Student: The target is a bacterial carboxymuconolactone decarboxylase-like domain-containing protein, and the design is a 72-residue minibinder.

Target: MQRIHSVEPDKAQGRTRELLDAAEKTFGTVPNVARVMANSPAVLDSFLALTAAMGGARIGGTLHHQIKLAASEANTCAYCNSILTHLGGQVGMSAADMIEGRKAAASDPRTDAALKFARAVLETRGKVGNGHLSAVRNAGFGDAEVVEIVASVAVACFTNFLNNVADTALDVPRAEPLRA

Starting design: EPEYERFERYARNLRGMTEEEAKEYLKRNPGERDFFKELLKKQFGIDLDDDDDGDDELVKRVLALIAMFMML

Modelled complex:
Amino acid sequence: MQRIHSVEPDKAQGRTRELLDAAEKTFGTVPNVARVMANSPAVLDSFLALTAAMGGARIGGTLHHQIKLAASEANTCAYCNSILTHLGGQVGMSAADMIEGRKAAASDPRTDAALKFARAVLETRGKVGNGHLSAVRNAGFGDAEVVEIVASVAVACFTNFLNNVADTALDVPRAEPLRA
Amino acid sequence: EPEYERFERYARNLRGMTEEEAKEYLKRNPGERDFFKELLKKQFGIDLDDDDDGDDELVKRVLALIAMFMML
């Protein structure tokens, strides 16, 4: 059962209404996590600004999405796994590709190295060993991309933590757990 | 090439564009326009006409899909 209220877009006023209107214009709908964030206009505003700016990242949207899948699995966020799986499907990602992403893996060796690095960042809280940094650099990721991978992990953790605290109600089909 | 990788390549071309800029871009790039039309048909059951109203609707839905995938 959800533990933080979802702001009603149609009843919202003032700055909250403006930000929910901006989210609807951007996404075509207002996802439930945005309605949860809307309890704090500062948080919703910051999230929209940050994730819009990350659209220009060198790592690209696909790797960013796969990093979020890996973080969301590691943090056991059912809402996050479900919405990311739903969105990945809408752009043609297979269920198998998304399950690999949740395991911090990919068949493409370059992508796989980035996901292993992202997992190391998650597990060590950023205190990765020199071996992990060398491995991701050897796969062709320079300083800009390494910074972007770290940022993607942090963004995913924010939504993972918020949705776990809120027990955010699903507005998409539930993604199956990976373990029985 | 996987469909989602093609989606990302084409989405990058639209980054930072207004709806009107994206509409004009897709008119000049019918292969990308046709890709997005087929994607919307396959994934959402939306079959858009090749007229000005269909192009407006295509752009709105494509930009929203890009934002959903990349920002959430």

How does it sit?

Tutor: Every structure and binding effect here is a prediction, and none is measured. The binder's first helix lies against target Gly60 to Thr62 and Val91 to Met93, and its third helix meets Gln90 and Val91. Its fourth helix and tail reach a largely nonpolar surface that includes target Phe27, Phe47, Leu48 and Leu87.

Student: The opening round swaps binder Glu8 to Leu and Leu65 to Ile. Glu8 hydrogen-bonds to target Gly61 and Thr62, and Leu65 touches Val91. Would this variant outcompete the starting design?

Tutor: No, it is predicted to lose badly. The pose shifts, leaving Leu8 against target Gly61 and Ile65 against Thr26. Leucine's side chain cannot hydrogen-bond, a likely cost, though either swap could be responsible.

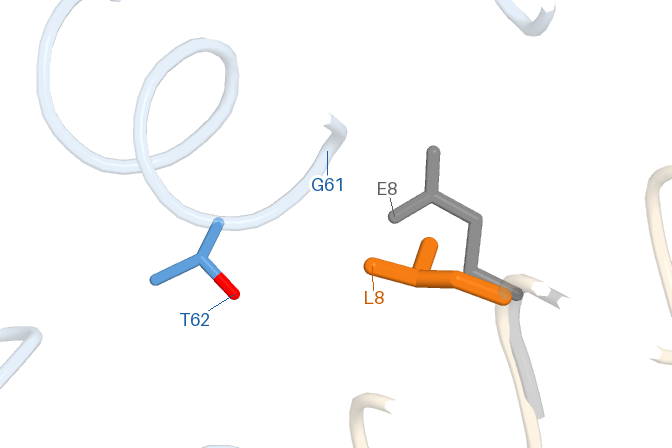
Glu8 to Leu near target Gly61 and Thr62, with the old binder laid onto the new pose, the old side chain gray, the new one orange and target residues blue. Throughout, dashed lines are the polar contacts of just the one model drawn; only those that persist from model to model count as bonds in the text.

Student: Binder Gln43 rests against target Gln90. Does Gln43 to Asn raise, lower or preserve binding?

Tutor: It is expected to preserve it. The shorter amide hydrogen-bonds to the backbone of target Gln90, so either length seems to suit. The starting design stays.

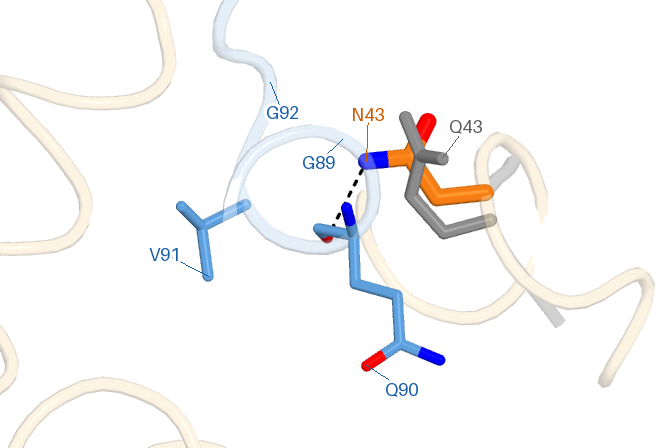
Gln43 to Asn, with target Gly89 to Gly92.

Student: Binder Leu72 contacts target Phe27, Pro31, Phe47 and Leu87, and its backbone bonds to Lys68. How does Leu72 to Asn compare?

Tutor: Its predicted affinity falls far short, and no reliable pose emerges. Those nonpolar surroundings probably cannot repay an amide for the water it gives up.

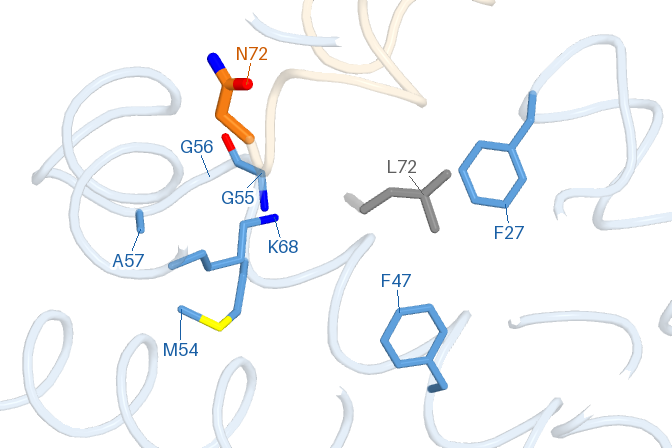
Leu72 to Asn, laid onto the earlier design's pose, near target Phe27, Phe47 and Lys68.

Student: Next come binder Glu3 to Met and Met71 to Arg. Glu3 touches target Gly92, while Met71 lies among Thr26, Phe27, Leu48, Thr51 and Ala52. Would the pair win out?

Tutor: No, it would plausibly lose by a wide margin. Met3 meets target Val91. Arg71 hydrogen-bonds to Thr51 and the Leu48 backbone but leaves Thr26 and Phe27. A charge may fit poorly there, although the swaps cannot be separated.

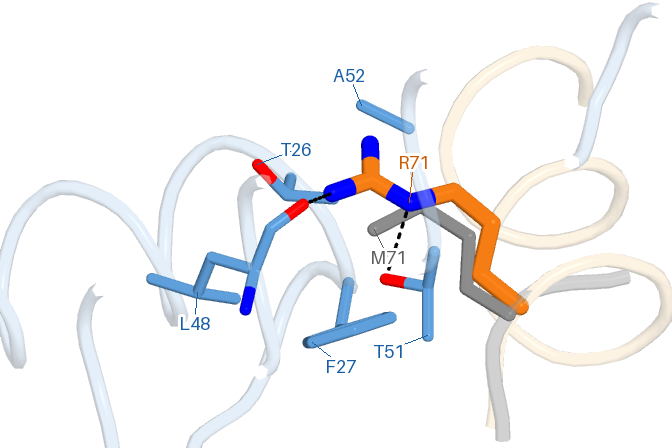
Met71 to Arg, with target Thr26, Phe27, Leu48, Thr51 and Ala52.

Student: Binder Tyr4 spans target Thr62 and Val91 to Met93, and Leu65 also touches Val91. What do Tyr4 to Met and Leu65 to Tyr do to binding?

Tutor: They lower it sharply in the prediction. No dependable pose remains to explain why. A ring at 65 might crowd the interface, but neither swap is isolated.

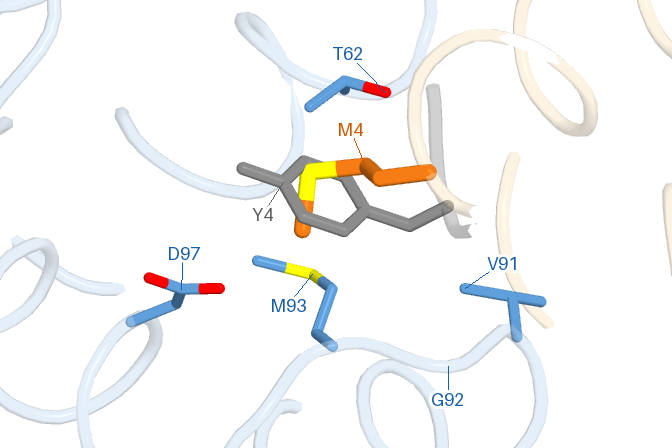
Tyr4 to Met, laid onto the earlier design's pose, near target Thr62, Val91, Met93 and Asp97.

Student: How does Tyr4 to Asp compare, replacing that same ring beside target Thr62 and Val91 to Met93?

Tutor: It falls well short in predicted affinity. Asp4 hydrogen-bonds to target Thr62, but loses Val91 and sits close to Asp97. Repulsion between the negative charges is a likely cause.

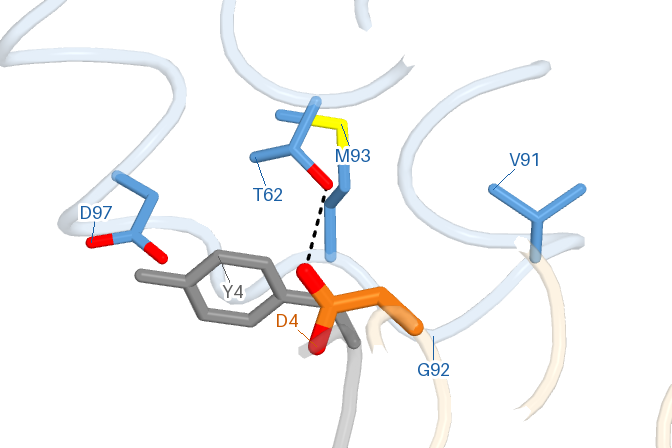
Tyr4 to Asp, with target Thr62, Val91, Gly92, Met93 and Asp97.

Student: Back to binder Met71, between target Phe27, Leu48 and their neighbours. Would Met71 to Ser outcompete the best design so far?

Tutor: No, plausibly it would lose. Ser71 keeps target Phe27 and hydrogen-bonds to Thr51, but no longer reaches Thr26, Leu48 or Ala52. The bond apparently cannot make up for the space left unfilled.

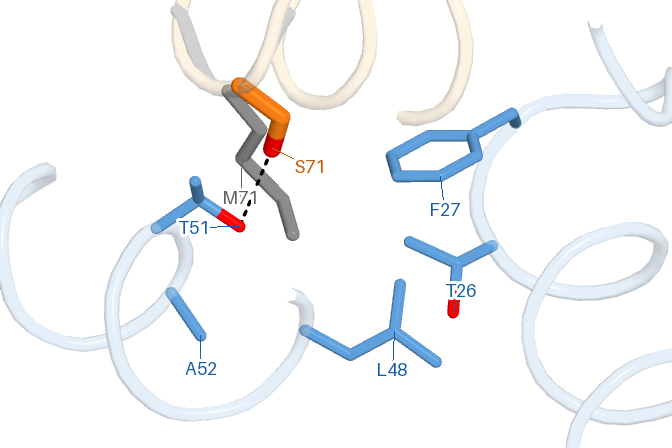
Met71 to Ser, with target Thr26, Phe27, Leu48, Thr51 and Ala52.

Student: Binder Ala64 touches target Phe27. Which way does Ala64 to His move binding?

Tutor: It is predicted to raise it. The histidine keeps target Phe27, reaches Gly28 and hydrogen-bonds to the Lys25 backbone. Its ring probably helps by offering both a flat surface and a bonding nitrogen. This becomes the best design so far.

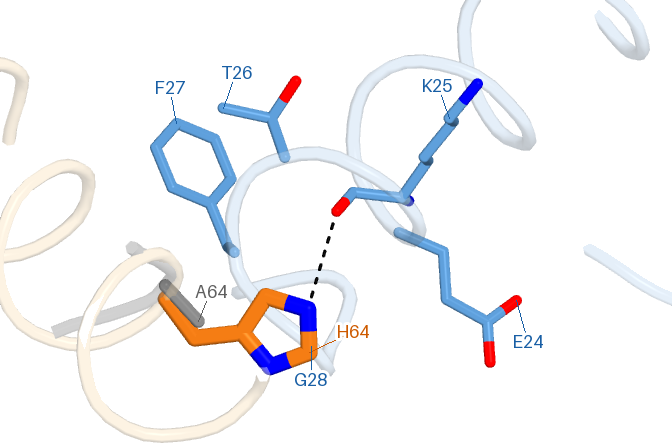
Ala64 to His, with target Glu24 to Gly28.

Student: Binder Arg15, in a loop, lies along target Gly55 and Gly56 and bonds to the Gly55 backbone. How does Arg15 to Thr measure up?

Tutor: Its computed binding is much weaker. Thr15 makes no lasting contact with the target. Glycines leave backbone exposed, but threonine seems too short to reach it.

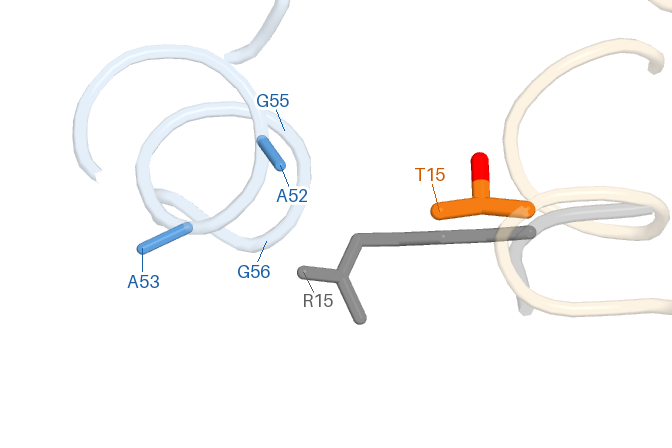
Arg15 to Thr, with target Ala52, Ala53, Gly55 and Gly56.

Student: Now binder Phe44 to His and Phe69 to Leu. Phe44 touches target Gln90, and Phe69 sits among Gly61, Thr62, His65, Gly88, Val91 and Met93. Would these beat the best design so far?

Tutor: No, a heavy loss is expected. His44 adds a hydrogen bond to the target's Gln90 backbone, while Leu69 gives up Thr62, Gly88 and Met93. Leucine may underfill the site, though His44 could share the blame.

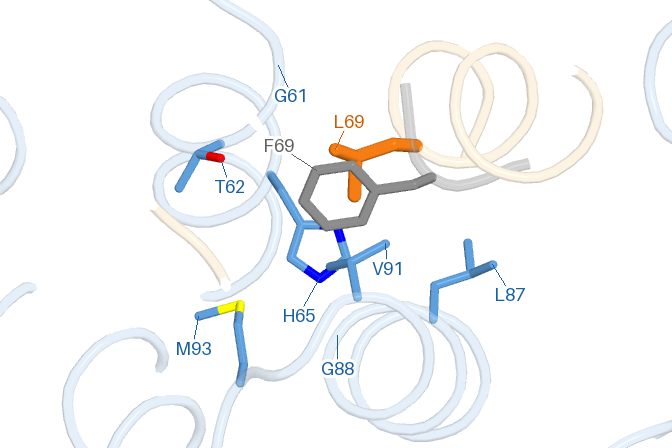
Phe69 to Leu, with target Gly61, Thr62, His65, Gly88, Val91 and Met93.

Student: Another round swaps binder Glu8 to Asp and Phe44 to Met. Glu8 bonds to target Gly61 and Thr62, and Phe44 lies against Gln90. Does binding rise, fall or hold?

Tutor: It rises in the prediction. Asp8 keeps the bonds to the target's Gly61 and Thr62 backbone and the Thr62 side chain, and Met44 still meets Gln90. A shorter acid may make those bonds with less flexibility to lose, but the credit belongs to the pair. Both join binder His64 in the best design so far.

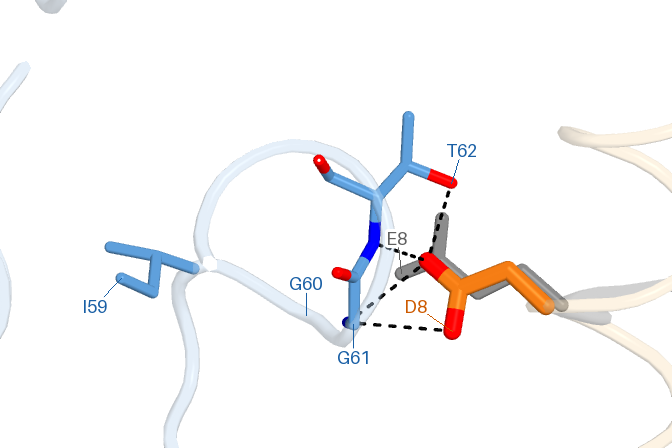
Glu8 to Asp, with target Ile59 to Thr62.

Student: Binder His64 touches target Phe27 and Gly28 and bonds to the Lys25 backbone. How does His64 to Asp compare?

Tutor: It falls short in modelled affinity. Asp64 retains target Phe27 and Gly28, but the hydrogen bond goes. That bond probably needs a donor, which a carboxylate lacks.

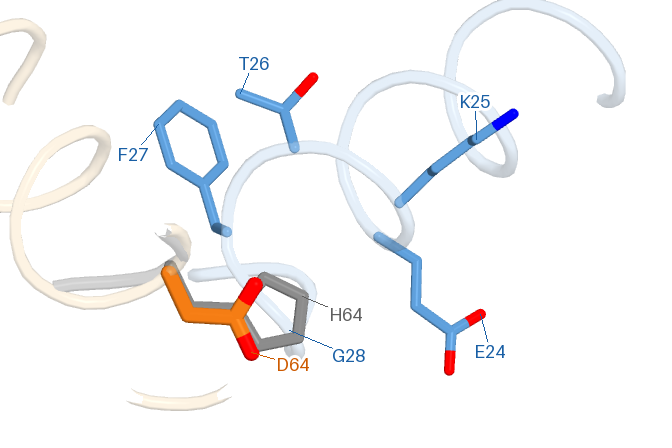
His64 to Asp, with target Glu24 to Gly28.

Student: In the best design so far, binder Glu5 touches target Thr62, and Phe69 meets Gly61, Thr62, His65 and Val91. Would Glu5 to Ala with Phe69 to Arg outcompete it?

Tutor: No, plausibly it would trail far behind. Ala5 has no consistent target contact. Arg69 hydrogen-bonds to target His65 but loses Thr62. Putting a charge in the ring's place is the likelier problem, though this round cannot settle that.

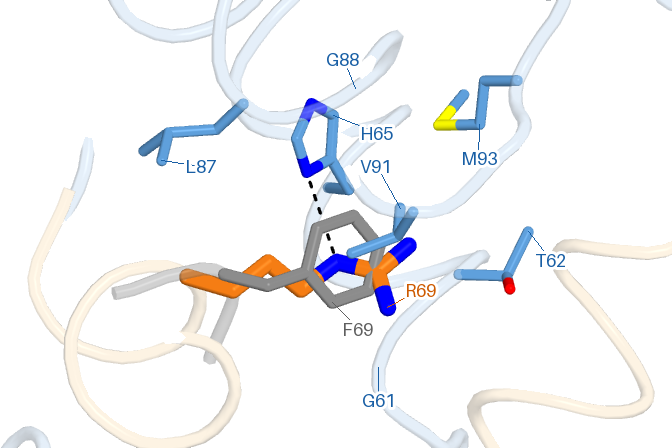
Phe69 to Arg, with target Gly61, Thr62, His65 and Val91.

Student: Binder Phe7 leans on target Val91, and Met71 still contacts Thr26, Phe27, Leu48, Thr51 and Ala52. What do Phe7 to Val and Met71 to Phe do to binding?

Tutor: They are expected to lower it. Val7 keeps target Val91, while Phe71 touches only Thr51 and Gly55. A rigid ring may not fit where methionine bends, but the smaller Val7 could also contribute.

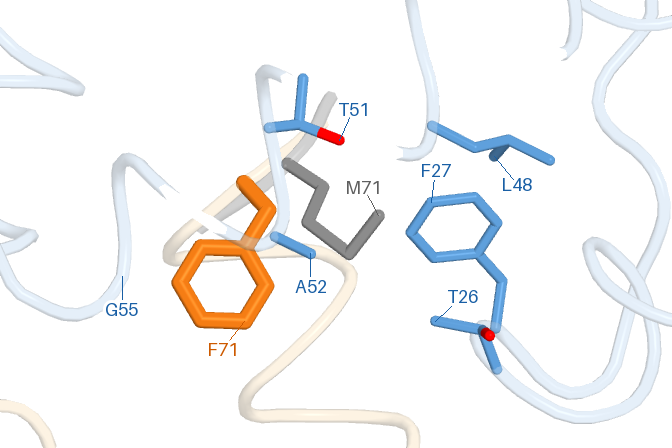
Met71 to Phe, with target Thr26, Phe27, Leu48, Thr51, Ala52 and Gly55.

Student: Binder Glu5 rests on target Thr62. How does Glu5 to Leu compare?

Tutor: It closely matches the best design so far in predicted affinity. Leu5 touches the same threonine, suggesting the charge matters little here. The swap is not kept.

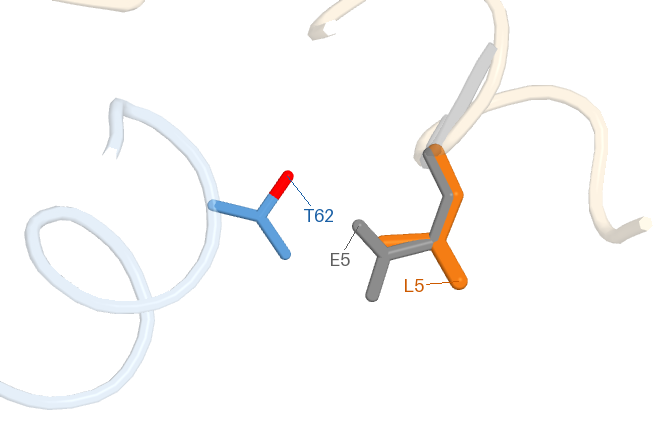
Glu5 to Leu, with target Thr62.

Student: Would binder Phe69 to Asn come out ahead, replacing the ring among target Gly61, Thr62, His65 and Val91?

Tutor: No, it is predicted to lose heavily. Asn69 touches target Leu87 and Val91, and its backbone bonds to Lys68, but it leaves Gly61, Thr62 and His65. This lone swap shows that Phe69 matters, probably because its broad ring bridges the site.

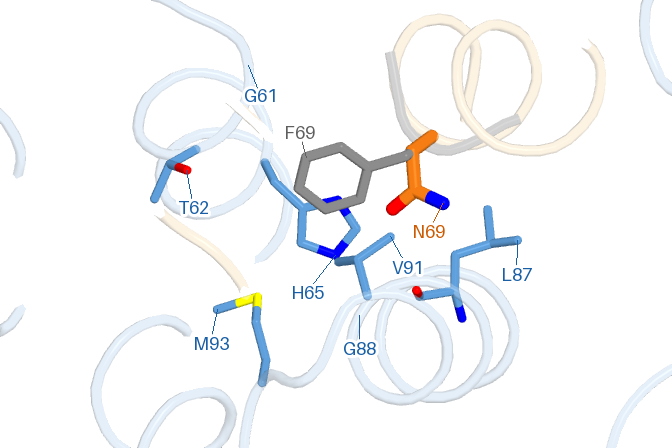
Phe69 to Asn, with target Gly61, Thr62, His65, Leu87 and Val91.

Student: Binder Tyr4 now contacts target Thr62, Val91 to Met93 and Asp97, with a backbone bond to Val91. Does Tyr4 to Asn raise, lower or preserve binding?

Tutor: It preserves it, by the prediction, and is not carried forward. Asn4 keeps that backbone bond and the contacts with target Val91 and Met93, and hydrogen-bonds to Thr62. The ring looks dispensable, and this similarly sized neutral residue suggests that charge was the trouble with Asp4, though the surrounding design differs.

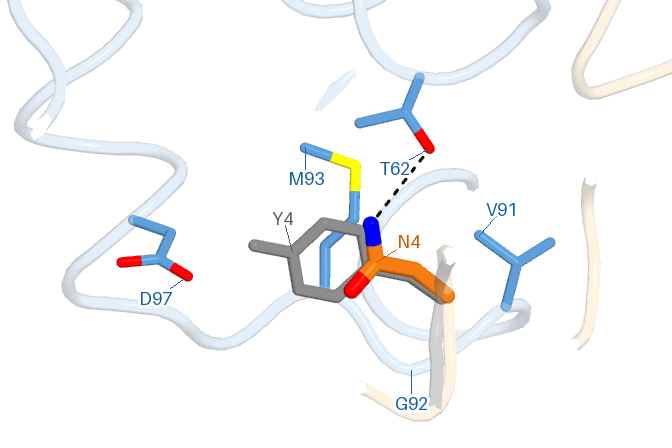
Tyr4 to Asn, with target Thr62, Val91, Gly92, Met93 and Asp97.

Student: Which design is best overall?

Tutor: The one carrying Ala64 to His, Glu8 to Asp and Phe44 to Met. It is predicted to bind far better than the start, with a confidently modelled interface.

Final design: EPEYERFDRYARNLRGMTEEEAKEYLKRNPGERDFFKELLKKQMGIDLDDDDDGDDELVKRVLHLIAMFMML

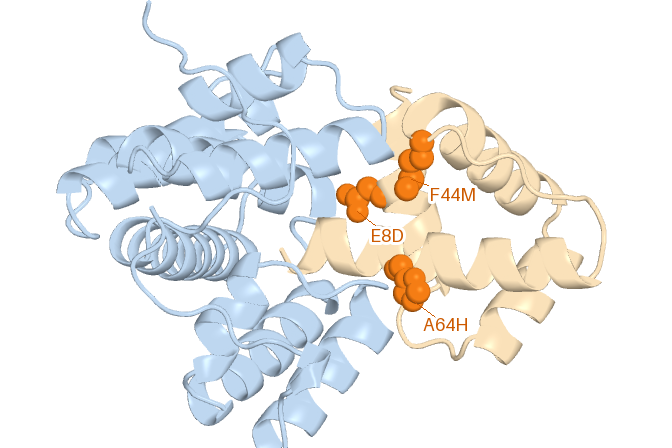
The final complex, with the target pale blue, the binder pale orange and side chains that differ from the start as orange spheres.

Student: What does this target want from a binder?

Tutor: The predictions favor nonpolar side chains at the binder's end: an aromatic ring at 69 between target Gly61, His65 and Val91, flexible methionine at 71 beside Phe27 and Leu48, and leucine at 72 against Phe27, Phe47 and Leu87.

Around these, they favor hydrogen bonds to exposed target backbone: histidine at binder 64 for Lys25, long arginine at 15 for Gly55, and an acid at 8 for Gly61 and Thr62, best as aspartate paired with Met44. Binder positions 4, 5 and 43 allow some variation.

They disfavor small polar residues at binder 69, 71 and 72, a short side chain at 15, aspartate in place of histidine at 64, and a negative charge at 4 near target Asp97. A new hydrogen bond is not expected to help if it costs a well-filled nonpolar site.